Q: The target is a bacterial PadR N-terminal domain-containing transcription regulator, with this sequence: MIKTNLSYYENWIVQARKGLLELMILNRLNKKGECYGYELVKELIAIPGSGLSEGTVYPLLSRLRVQGLVKTSLKESDEGPARKYYSLTGSGEETLNLMNEYWKTLISAE

The starting antibody Fv, numbered sequentially along each chain, is: VH: EVQLVESGGGLVQPGGSLRLSCAASGFTFSSYQMHWVRQAPGKGLEWVAGIRLKSGYAYYADSVKGRFTISADTSKNTAYLQMNSLRAEDTAVYYCARLSKSSLTSFDYWGQGTLVTVSS VL: DIQMTQSPSSLSASVGDRVTITCRASQDTDYYAAWYQQKPGKAPKLLISWNDKLESGVPSRFSGSGSGTDFTLTISSLQPEDFATYYCQQLFGDTFTFGQGTKVEIK

The two are predicted to dock like this:
């Protein structure tokens, strides 16, 4: 059995995940609208084969908020403490459109 | 002026039970969440339980689930903590605290605390 | 579950000193930190919410900052009434978690 270059793949996935996960998060917010962050993160982690964790997803959400692509709000809940919701900003929607068009270009160029 | 006054602390043997009360005044009690936070002697703060008075929904720290029950009587502006199956590690000063409606994440008013000692 | 670890556990300082206390969350929750002051025999007092929002009636020498996993409380010029124990706190999911405390003592 020829040994697959697993170390190269693992490095590649680390680099790819930084951009791809942000794109996935933005698309999910665009599709669902405002999302309760705790449930959003659990849904992302539950994607089969993803290998995602809270330690991976929350830093991405924080970065997207700091960069102004998403915004948050705290809302009281009938069942527990306040819930933090995430949604796209106008800048987030525009940036997502550019990201999606670039992604389509790359996939189509095969 | 917001006031929270705890009562009902005391000495109890392991396996025993105790009920704490927190009398509230100076605010619209039913629109807040009330919480219990404890502090073992010489130790830090540990959240115990909270209740949203509007819905009656209660939630607990893992360390007390199944043993403690938080409740309230809005007609008396009073929150309660029923503590069962007490253990030595439950020995602490118990504070009642109000969850801030402005921050939604922090406790803006605290009572003076009531001491619970669980000892043979 | 989130753990909050404060540094240092204690410190000695003189009146007028600038004091910085740090609090580290065990993971980034993209959530806010709060800070409390507690004097011996007294209940905690809320100083700061939302990382850097000073609570009403709290002196302006207190400030907060931070993001991600690292949060700080700063006292710009320590006063005699500031010798106390300080706690950070975070809400994540439905659980409130406090740091272990930092005792600020007179040098």
């Amino acid at each position: 059995m020829i040994k697959t270059n697993l170390s190269y793949y693992e490095n590649w996935i680390v680099q790819a995940r930084k951009g791809l996960l942000e794109l996935m998060i933005l698309n999910r917010l665009n599709k669902k609208g405002e999302c309760y962050g705790y449930e959003l993160v659990k849904e992302l982690i539950a994607i089969p084969g993803s290998g995602l964790s809270e330690g991976t997803v929350y830093p991405l959400l924080s970065r997207l908020r700091v960069q102004g692509l998403v915004k948050t709000s705290l809302k009281e809940s009938d069942e527990g403490p306040a819930r933090k919701y995430y949604s796209l900003t106008g800048s987030g929607e525009e940036t997502l459109n550019l990201m999606n068009e670039y992604w389509k270009t790359l996939i189509s160029a095969e | 002026e917001v006031q929270l006054v705890e009562s009902g602390g005391g000495l109890v043997q392991p396996g025993g039970s105790l009920r704490l009360s927190c009398a509230a005044s100076g605010f619209t009690f039913s629109s807040y969440q009330m919480h219990w936070v404890r502090q073992a002697p010489g130790k830090g703060l540990e959240w115990v339980a909270g209740i949203r008075l509007k819905s009656g929904y209660a939630y607990y720290a893992d360390s007390v689930k199944g043993r403690f029950t938080i409740s309230a009587d809005t007609s008396k502006n009073t929150a309660y903590l029923q503590m069962n199956s007490l253990r030595a590690e439950d020995t602490a000063v118990y504070y009642c605290a109000r969850l801030s409606k402005s921050s939604l994440t922090s406790f803006d008013y605290w009572g003076q605390g009531t001491l619970v000692t669980v000892s043979s | 579950d989130i753990q909050m670890t404060q540094s240092p556990s204690s410190l000695s300082a003189s009146v007028g000193d600038r004091v910085t206390i740090t609090c580290r969350a065990s993971q980034d929750t993209d959530y806010y930190a709060a800070w409390y002051q507690q004097k011996p025999g007294k209940a905690p007092k809320l100083l700061i919410s939302w990382n850097d929002k000073l609570e009403s009636g709290v002196p302006s020498r207190f400030s907060g900052s931070g993001s991600g996993t690292d949060f700080t409380l700063t006292i710009s010029s320590l006063q005699p009434e500031d010798f106390a124990t300080y706690y950070c706190q975070q809400l994540f999911g439905d659980t409130f978690t406090f740091g272990q405390g930092t005792k600020v003592e007179i040098k």

A: All structures and outcomes here are a model's predictions, plausible but not measured.

Q: What does the mutation VL L91I do?

A: VL Leu91 rests against the target's Pro81, and predicted binding is essentially unchanged by the swap. Isoleucine keeps that contact, probably because it is similarly sized and nonpolar.

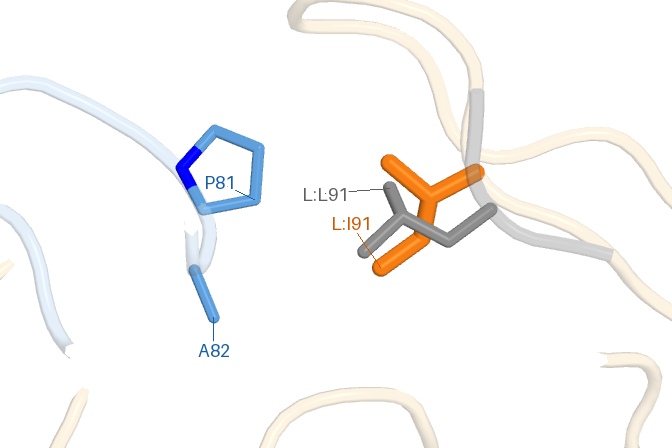
VL L91I by Pro81 and Ala82, with the old side chain gray, the new one orange and target residues blue. Here and below, any dashes link polar atoms that lie close in one sampled model; some don't hold up in repeat predictions, and the text doesn't count them.

Q: And VL L91Y with VL D94F?

A: Both original residues touch the target's Pro81. The variant ranks lower than the baseline, still the starting design. The model cannot place it reliably; two aromatic rings may crowd this loop.

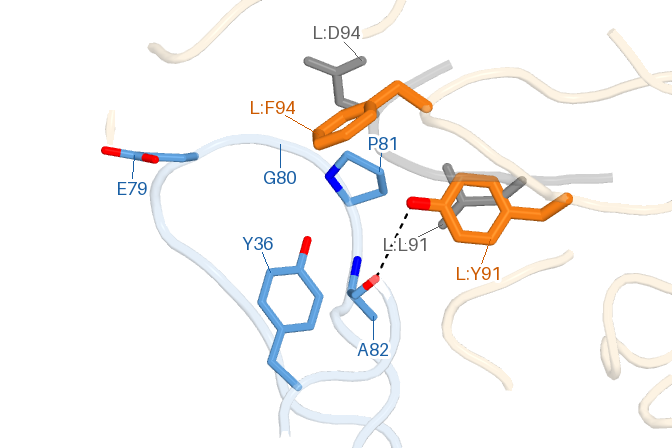
VL L91Y and D94F near target residues Glu79 to Ala82.

Q: What about VH R52N with VH Y57N?

A: VH Arg52 forms salt bridges with the target's Glu76 and Asp78 and hydrogen-bonds to Ser77's backbone, while VH Tyr57 lies against Glu79 and Gly80. The variant ranks about level, so the baseline stays. The asparagines bond to the backbones of Ser77 and Asp78, perhaps offsetting the lost contacts.

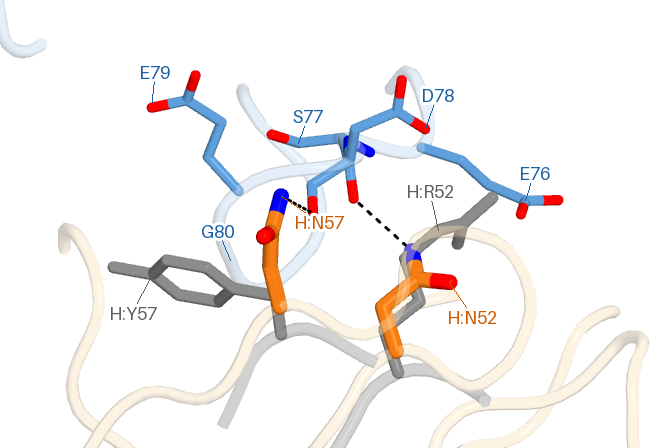
VH R52N and Y57N beside target residues Glu76 to Gly80.

Q: How do VL Y31E and VL G93L fare?

A: VL Tyr31 leans on the target's Lys84, and VL Gly93 only grazes Pro81. The calculation favors the pair, which becomes the baseline. VL Glu31 makes a salt bridge with Lys84 and VL Leu93 meets Tyr38, so charge pairing, added nonpolar contact or both could be responsible.

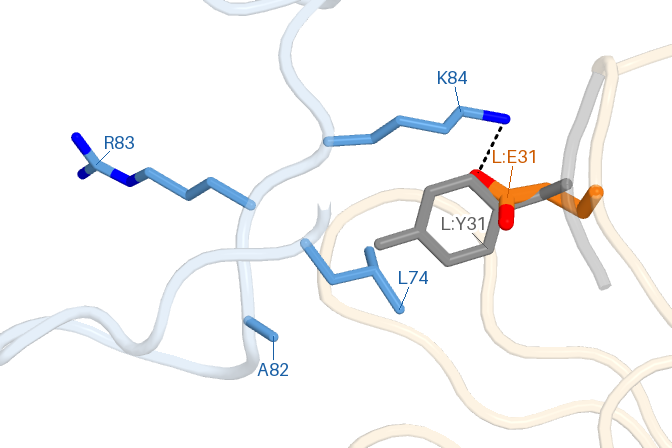
VL Y31E beside the target's Arg83 and Lys84.

Q: What happens with VH L104G and VL L93H?

A: VH Leu104 contacts the target's Leu74, Glu76 and Ala82, and VL Leu93 contacts Tyr38. Predicted binding is reduced. The histidine keeps Tyr38 and hydrogen-bonds to Tyr36 and Arg83, but the glycine merely brushes Ala82. Lost leucine packing may outweigh the new bonds.

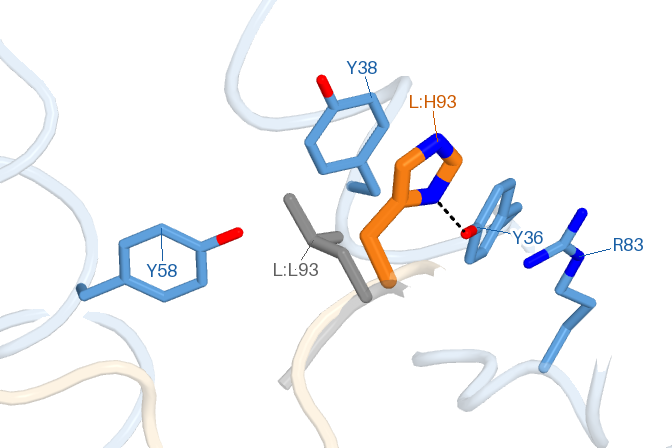
VL L93H among the target's Tyr36, Tyr38 and Arg83.

Q: And VH Y57N with VL D28E?

A: VH Tyr57 covers the target's Glu79 and Gly80; VL Asp28 touches Pro59 and hydrogen-bonds to Ser62. This is a poorer predicted binder. The glutamate keeps both partners, while the asparagine shifts to Asp78 and VH Arg52 loses Ser77. That loop's rearrangement may be the cost, though neither mutation is isolated.

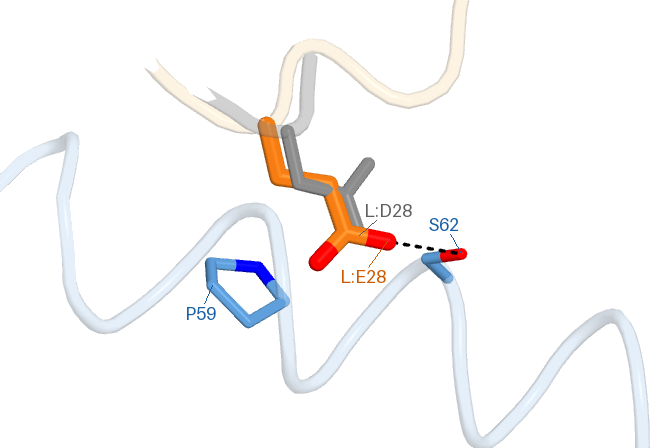
VL D28E beside the target's Pro59 and Ser62.

Q: What does VL L91K do?

A: It replaces the leucine against the target's Pro81, and the calculation disfavors it. Lysine keeps Pro81 and bonds to Ala82's backbone, but VH Gln33 loses its hydrogen bond to Gly80. A charge may sit badly where leucine and isoleucine both fit.

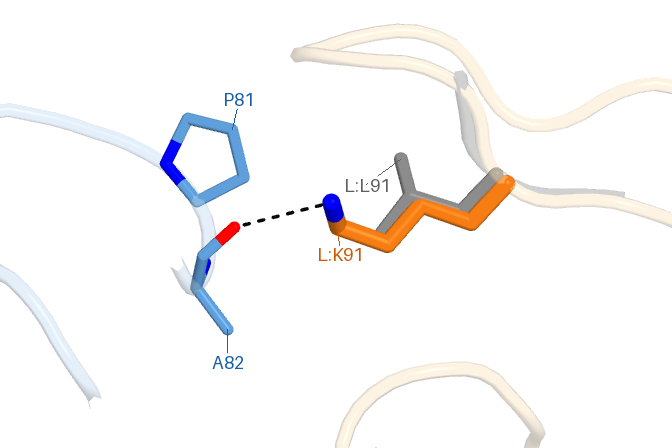
VL L91K by the target's Pro81 and Ala82.

Q: How about VH L104H with VL Y32V?

A: VH Leu104 sits against the target's Leu74, Glu76 and Ala82, and VL Tyr32 against Arg65. The variant ranks far lower. Histidine retains its neighbors and hydrogen-bonds to Glu76, whereas valine makes no lasting contact. Either the lost tyrosine or a polar ring beside Leu74 could be the cause.

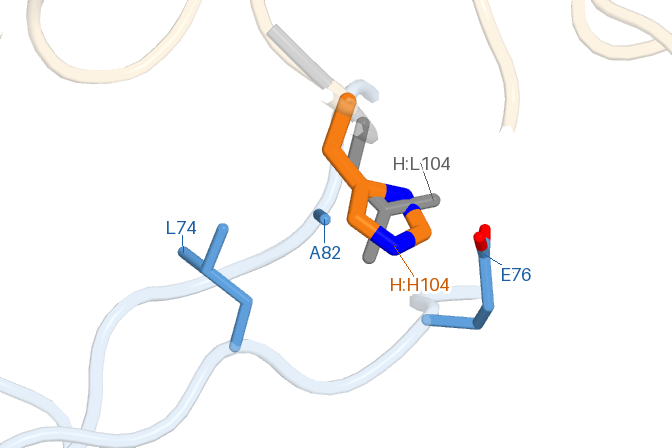
VH L104H with the target's Leu74, Glu76 and Ala82.

Q: What comes of VL Q27Y and VL D94L?

A: VL Gln27 has no stable partner in this baseline, and VL Asp94 touches the target's Pro81. Predicted binding is improved, and both mutations are carried forward. The tyrosine lies on Glu54 and Gly55, the leucine keeps Pro81, and VL Leu93 now also reaches Glu54 and Tyr58. Broader packing is the likely reason.

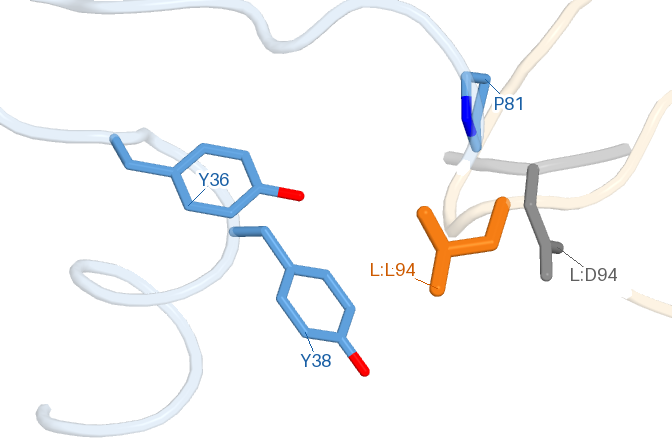
VL D94L near the target's Tyr38 and Pro81.

Q: What if VL Y27Q restores the glutamine?

A: That removes the ring from the target's Glu54 and Gly55, and the variant ranks lower. Glutamine finds no steady partner, VL Leu93 loses Glu54 and Tyr58, and VL Asp28 loses its Ser62 bond. The tyrosine therefore contributes in its own right, apparently also by steadying its neighbors.

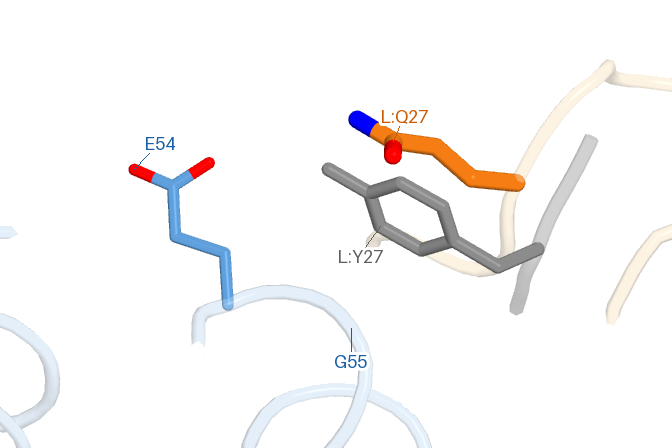
VL Y27Q by the target's Glu54 and Gly55.

Q: And VL E31G with VL F92H?

A: VL Glu31 pairs with the target's Lys84, and VL Phe92 rests on Tyr58. Predicted binding is greatly reduced. Histidine keeps Tyr58 and bonds to Glu54, but the Lys84 salt bridge disappears and VL Leu93 loses Glu54 and Tyr58. Either loss could matter.

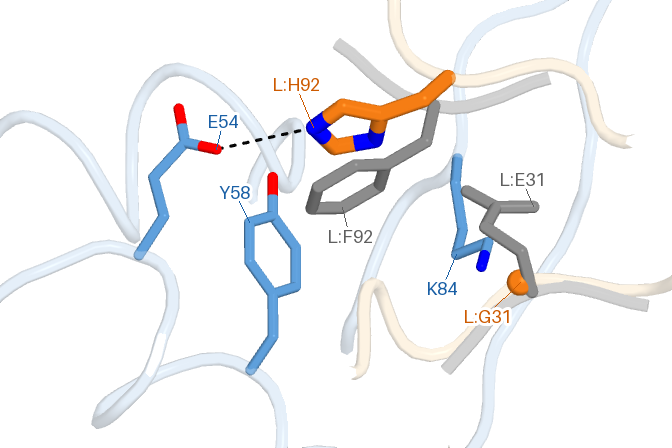
VL F92H and E31G with the target's Glu54, Tyr58 and Lys84.

Q: How do VH L104G and VL L93H fare on the present baseline?

A: VH Leu104 still contacts the target's Leu74, Glu76 and Ala82, while VL Leu93 now spans Tyr38, Glu54 and Tyr58. The pair is strongly disfavored by the calculation. Glycine holds nothing, and histidine keeps only Tyr38 while bonding to Tyr36. There is probably more packing to lose this time.

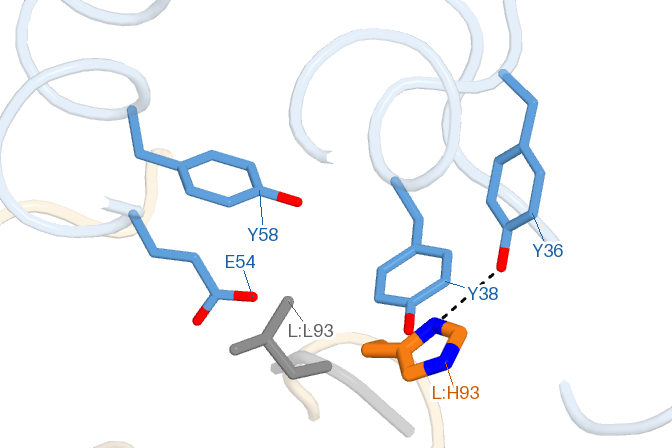
VL L93H among the target's Tyr36, Tyr38, Glu54 and Tyr58.

Q: What about VH R52N alone?

A: The arginine has its salt bridges to the target's Glu76 and Asp78 and its bond to Ser77's backbone. The variant is a better predicted binder and becomes the baseline. Asparagine keeps only the backbone bond, so the contacts do not explain the gain. Exposed salt bridges may barely repay the cost of immobilizing a long side chain. The earlier level result could mean VH Y57N cancels the benefit, although that baseline differs.

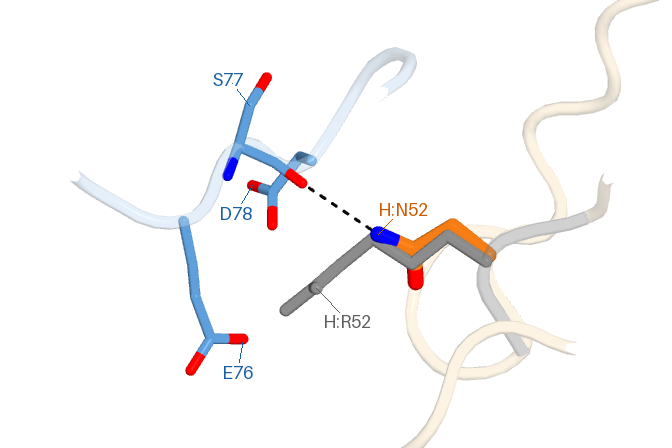
VH R52N beside the target's Glu76, Ser77 and Asp78.

Q: What does VL D28L do?

A: VL Asp28 touches the target's Pro59 and hydrogen-bonds to Ser62. Predicted binding is sharply reduced. Leucine touches both but cannot make that bond, and VL Tyr27 and VL Leu93 lose Glu54. A polar group here seems to help position the surrounding loops.

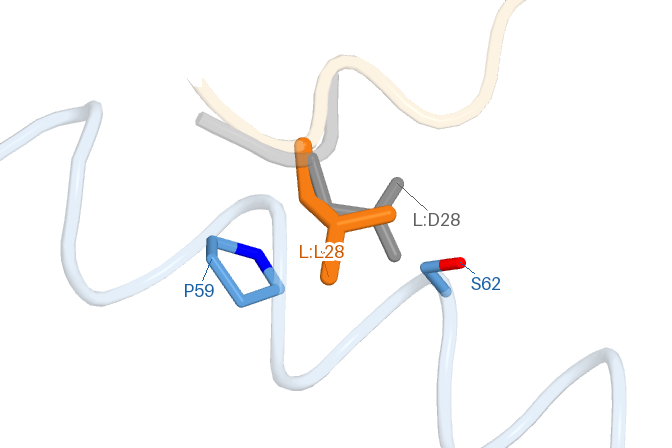
VL D28L by the target's Pro59 and Ser62.

Q: And VL F92W?

A: VL Phe92 lies against the target's Tyr58. With tryptophan, the design ranks much lower. The larger ring keeps Tyr58 and reaches Glu54, but VL Tyr27 loses Glu54 and Gly55, and VL Leu93 loses Glu54. It probably displaces its own neighbors.

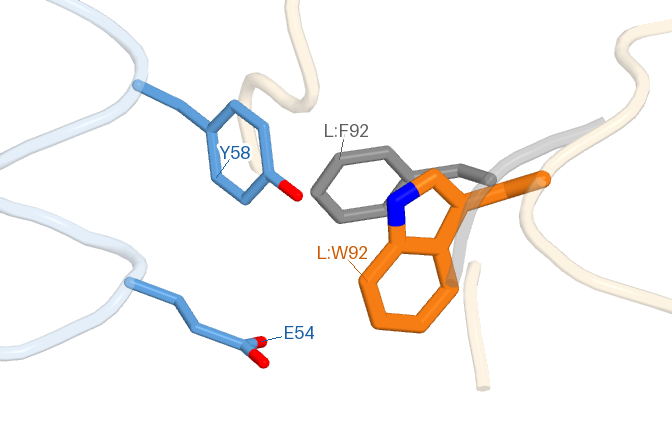
VL F92W with the target's Glu54 and Tyr58.

Q: What happens with VL D30W and VL L91V?

A: VL Asp30 touches the target's Ser62, forms a salt bridge with Arg65, and hydrogen-bonds to Tyr86 and, through its backbone, to Lys84. VL Leu91 contacts Pro81. This is a far poorer predicted binder, with no dependable bound arrangement. Tryptophan plausibly disrupts the polar network, though valine may contribute.

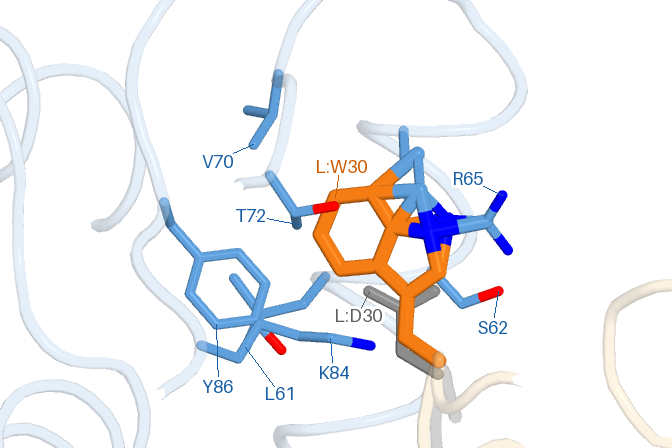
VL D30W among the target's Ser62, Arg65, Lys84 and Tyr86.

Q: How about VH L104D with VL E31R?

A: VH Leu104 adjoins the target's Leu74, Glu76 and Ala82, and VL Glu31 pairs with Lys84. The calculation heavily disfavors the variant and leaves its placement uncertain. Repulsion is a reasonable guess, since aspartate would face Glu76 and arginine would face Lys84.

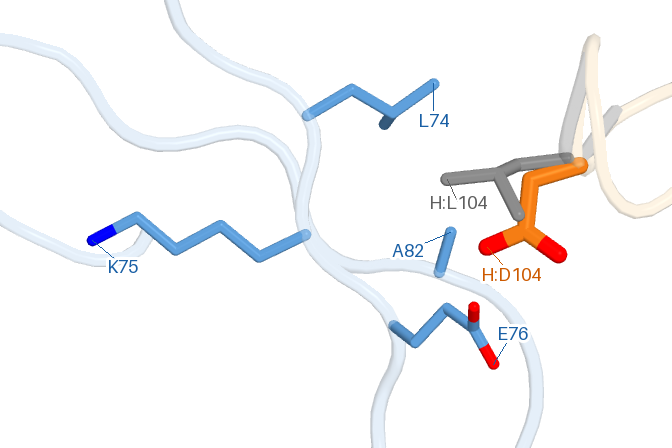
VH L104D, overlaid on the earlier design's pose, near the target's Leu74, Glu76 and Ala82.

Q: And VL D28N with VL L93E?

A: VL Asp28 contacts the target's Pro59 and Ser62, and VL Leu93 contacts Tyr38, Glu54 and Tyr58. Predicted binding is about unchanged, so the baseline stays. Asparagine preserves the Ser62 hydrogen bond. Glutamate touches both tyrosines, bonds to Tyr58 and forms a salt bridge with Lys42, gains perhaps offset by the like charge of nearby Glu54.

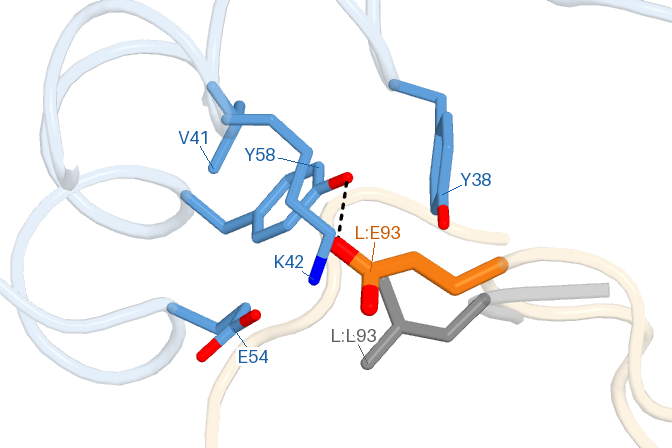
VL L93E among the target's Tyr38, Lys42, Glu54 and Tyr58.

Q: Which design is best overall?

A: The one carrying VH R52N with VL Q27Y, Y31E, G93L and D94L. It ranks far higher than the start, and its interface is confidently predicted. Its sequence is: VH: EVQLVESGGGLVQPGGSLRLSCAASGFTFSSYQMHWVRQAPGKGLEWVAGINLKSGYAYYADSVKGRFTISADTSKNTAYLQMNSLRAEDTAVYYCARLSKSSLTSFDYWGQGTLVTVSS VL: DIQMTQSPSSLSASVGDRVTITCRASYDTDEYAAWYQQKPGKAPKLLISWNDKLESGVPSRFSGSGSGTDFTLTISSLQPEDFATYYCQQLFLLTFTFGQGTKVEIK

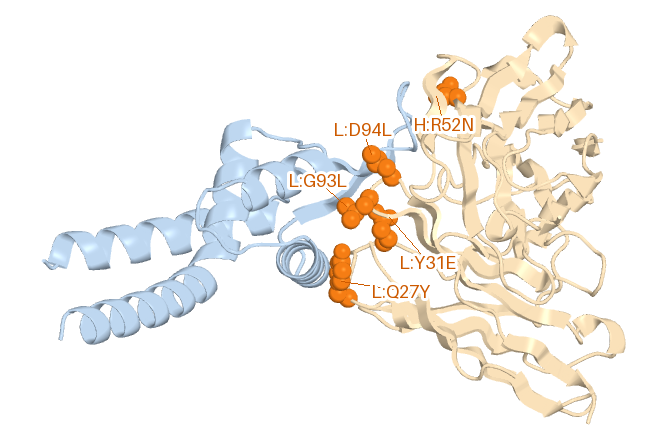
The final complex, with the target pale blue, the binder pale orange and side chains that differ from the start as orange spheres.

Q: What does this target want from a binder?

A: Along the target's Glu54 to Ser62 helix, the predictions favor tyrosine at VL 27, a short hydrogen-bonding residue at VL 28 and phenylalanine at VL 92. Acidic VL Asp30 and VL Glu31 complement Arg65 and Lys84. Leucines at VL 91, 93 and 94 cover Pro81, Tyr38 and Tyr58, with isoleucine tolerated at 91 and glutamate at 93 alongside VL D28N. Around Leu74 and the following loop, the predictions favor VH Leu104 and backbone hydrogen bonds from VH Gln33, Asn52 and Ser55.

They disfavor lysine at VL 91, leucine at VL 28, tryptophan at VL 92 and a return to glutamine at VL 27. Paired mutations also suggest avoiding bulk at VL 30, loss of the acid at VL 31, and glycine or polar residues at VH 104. An added contact seems to help little when it costs the neighbors theirs.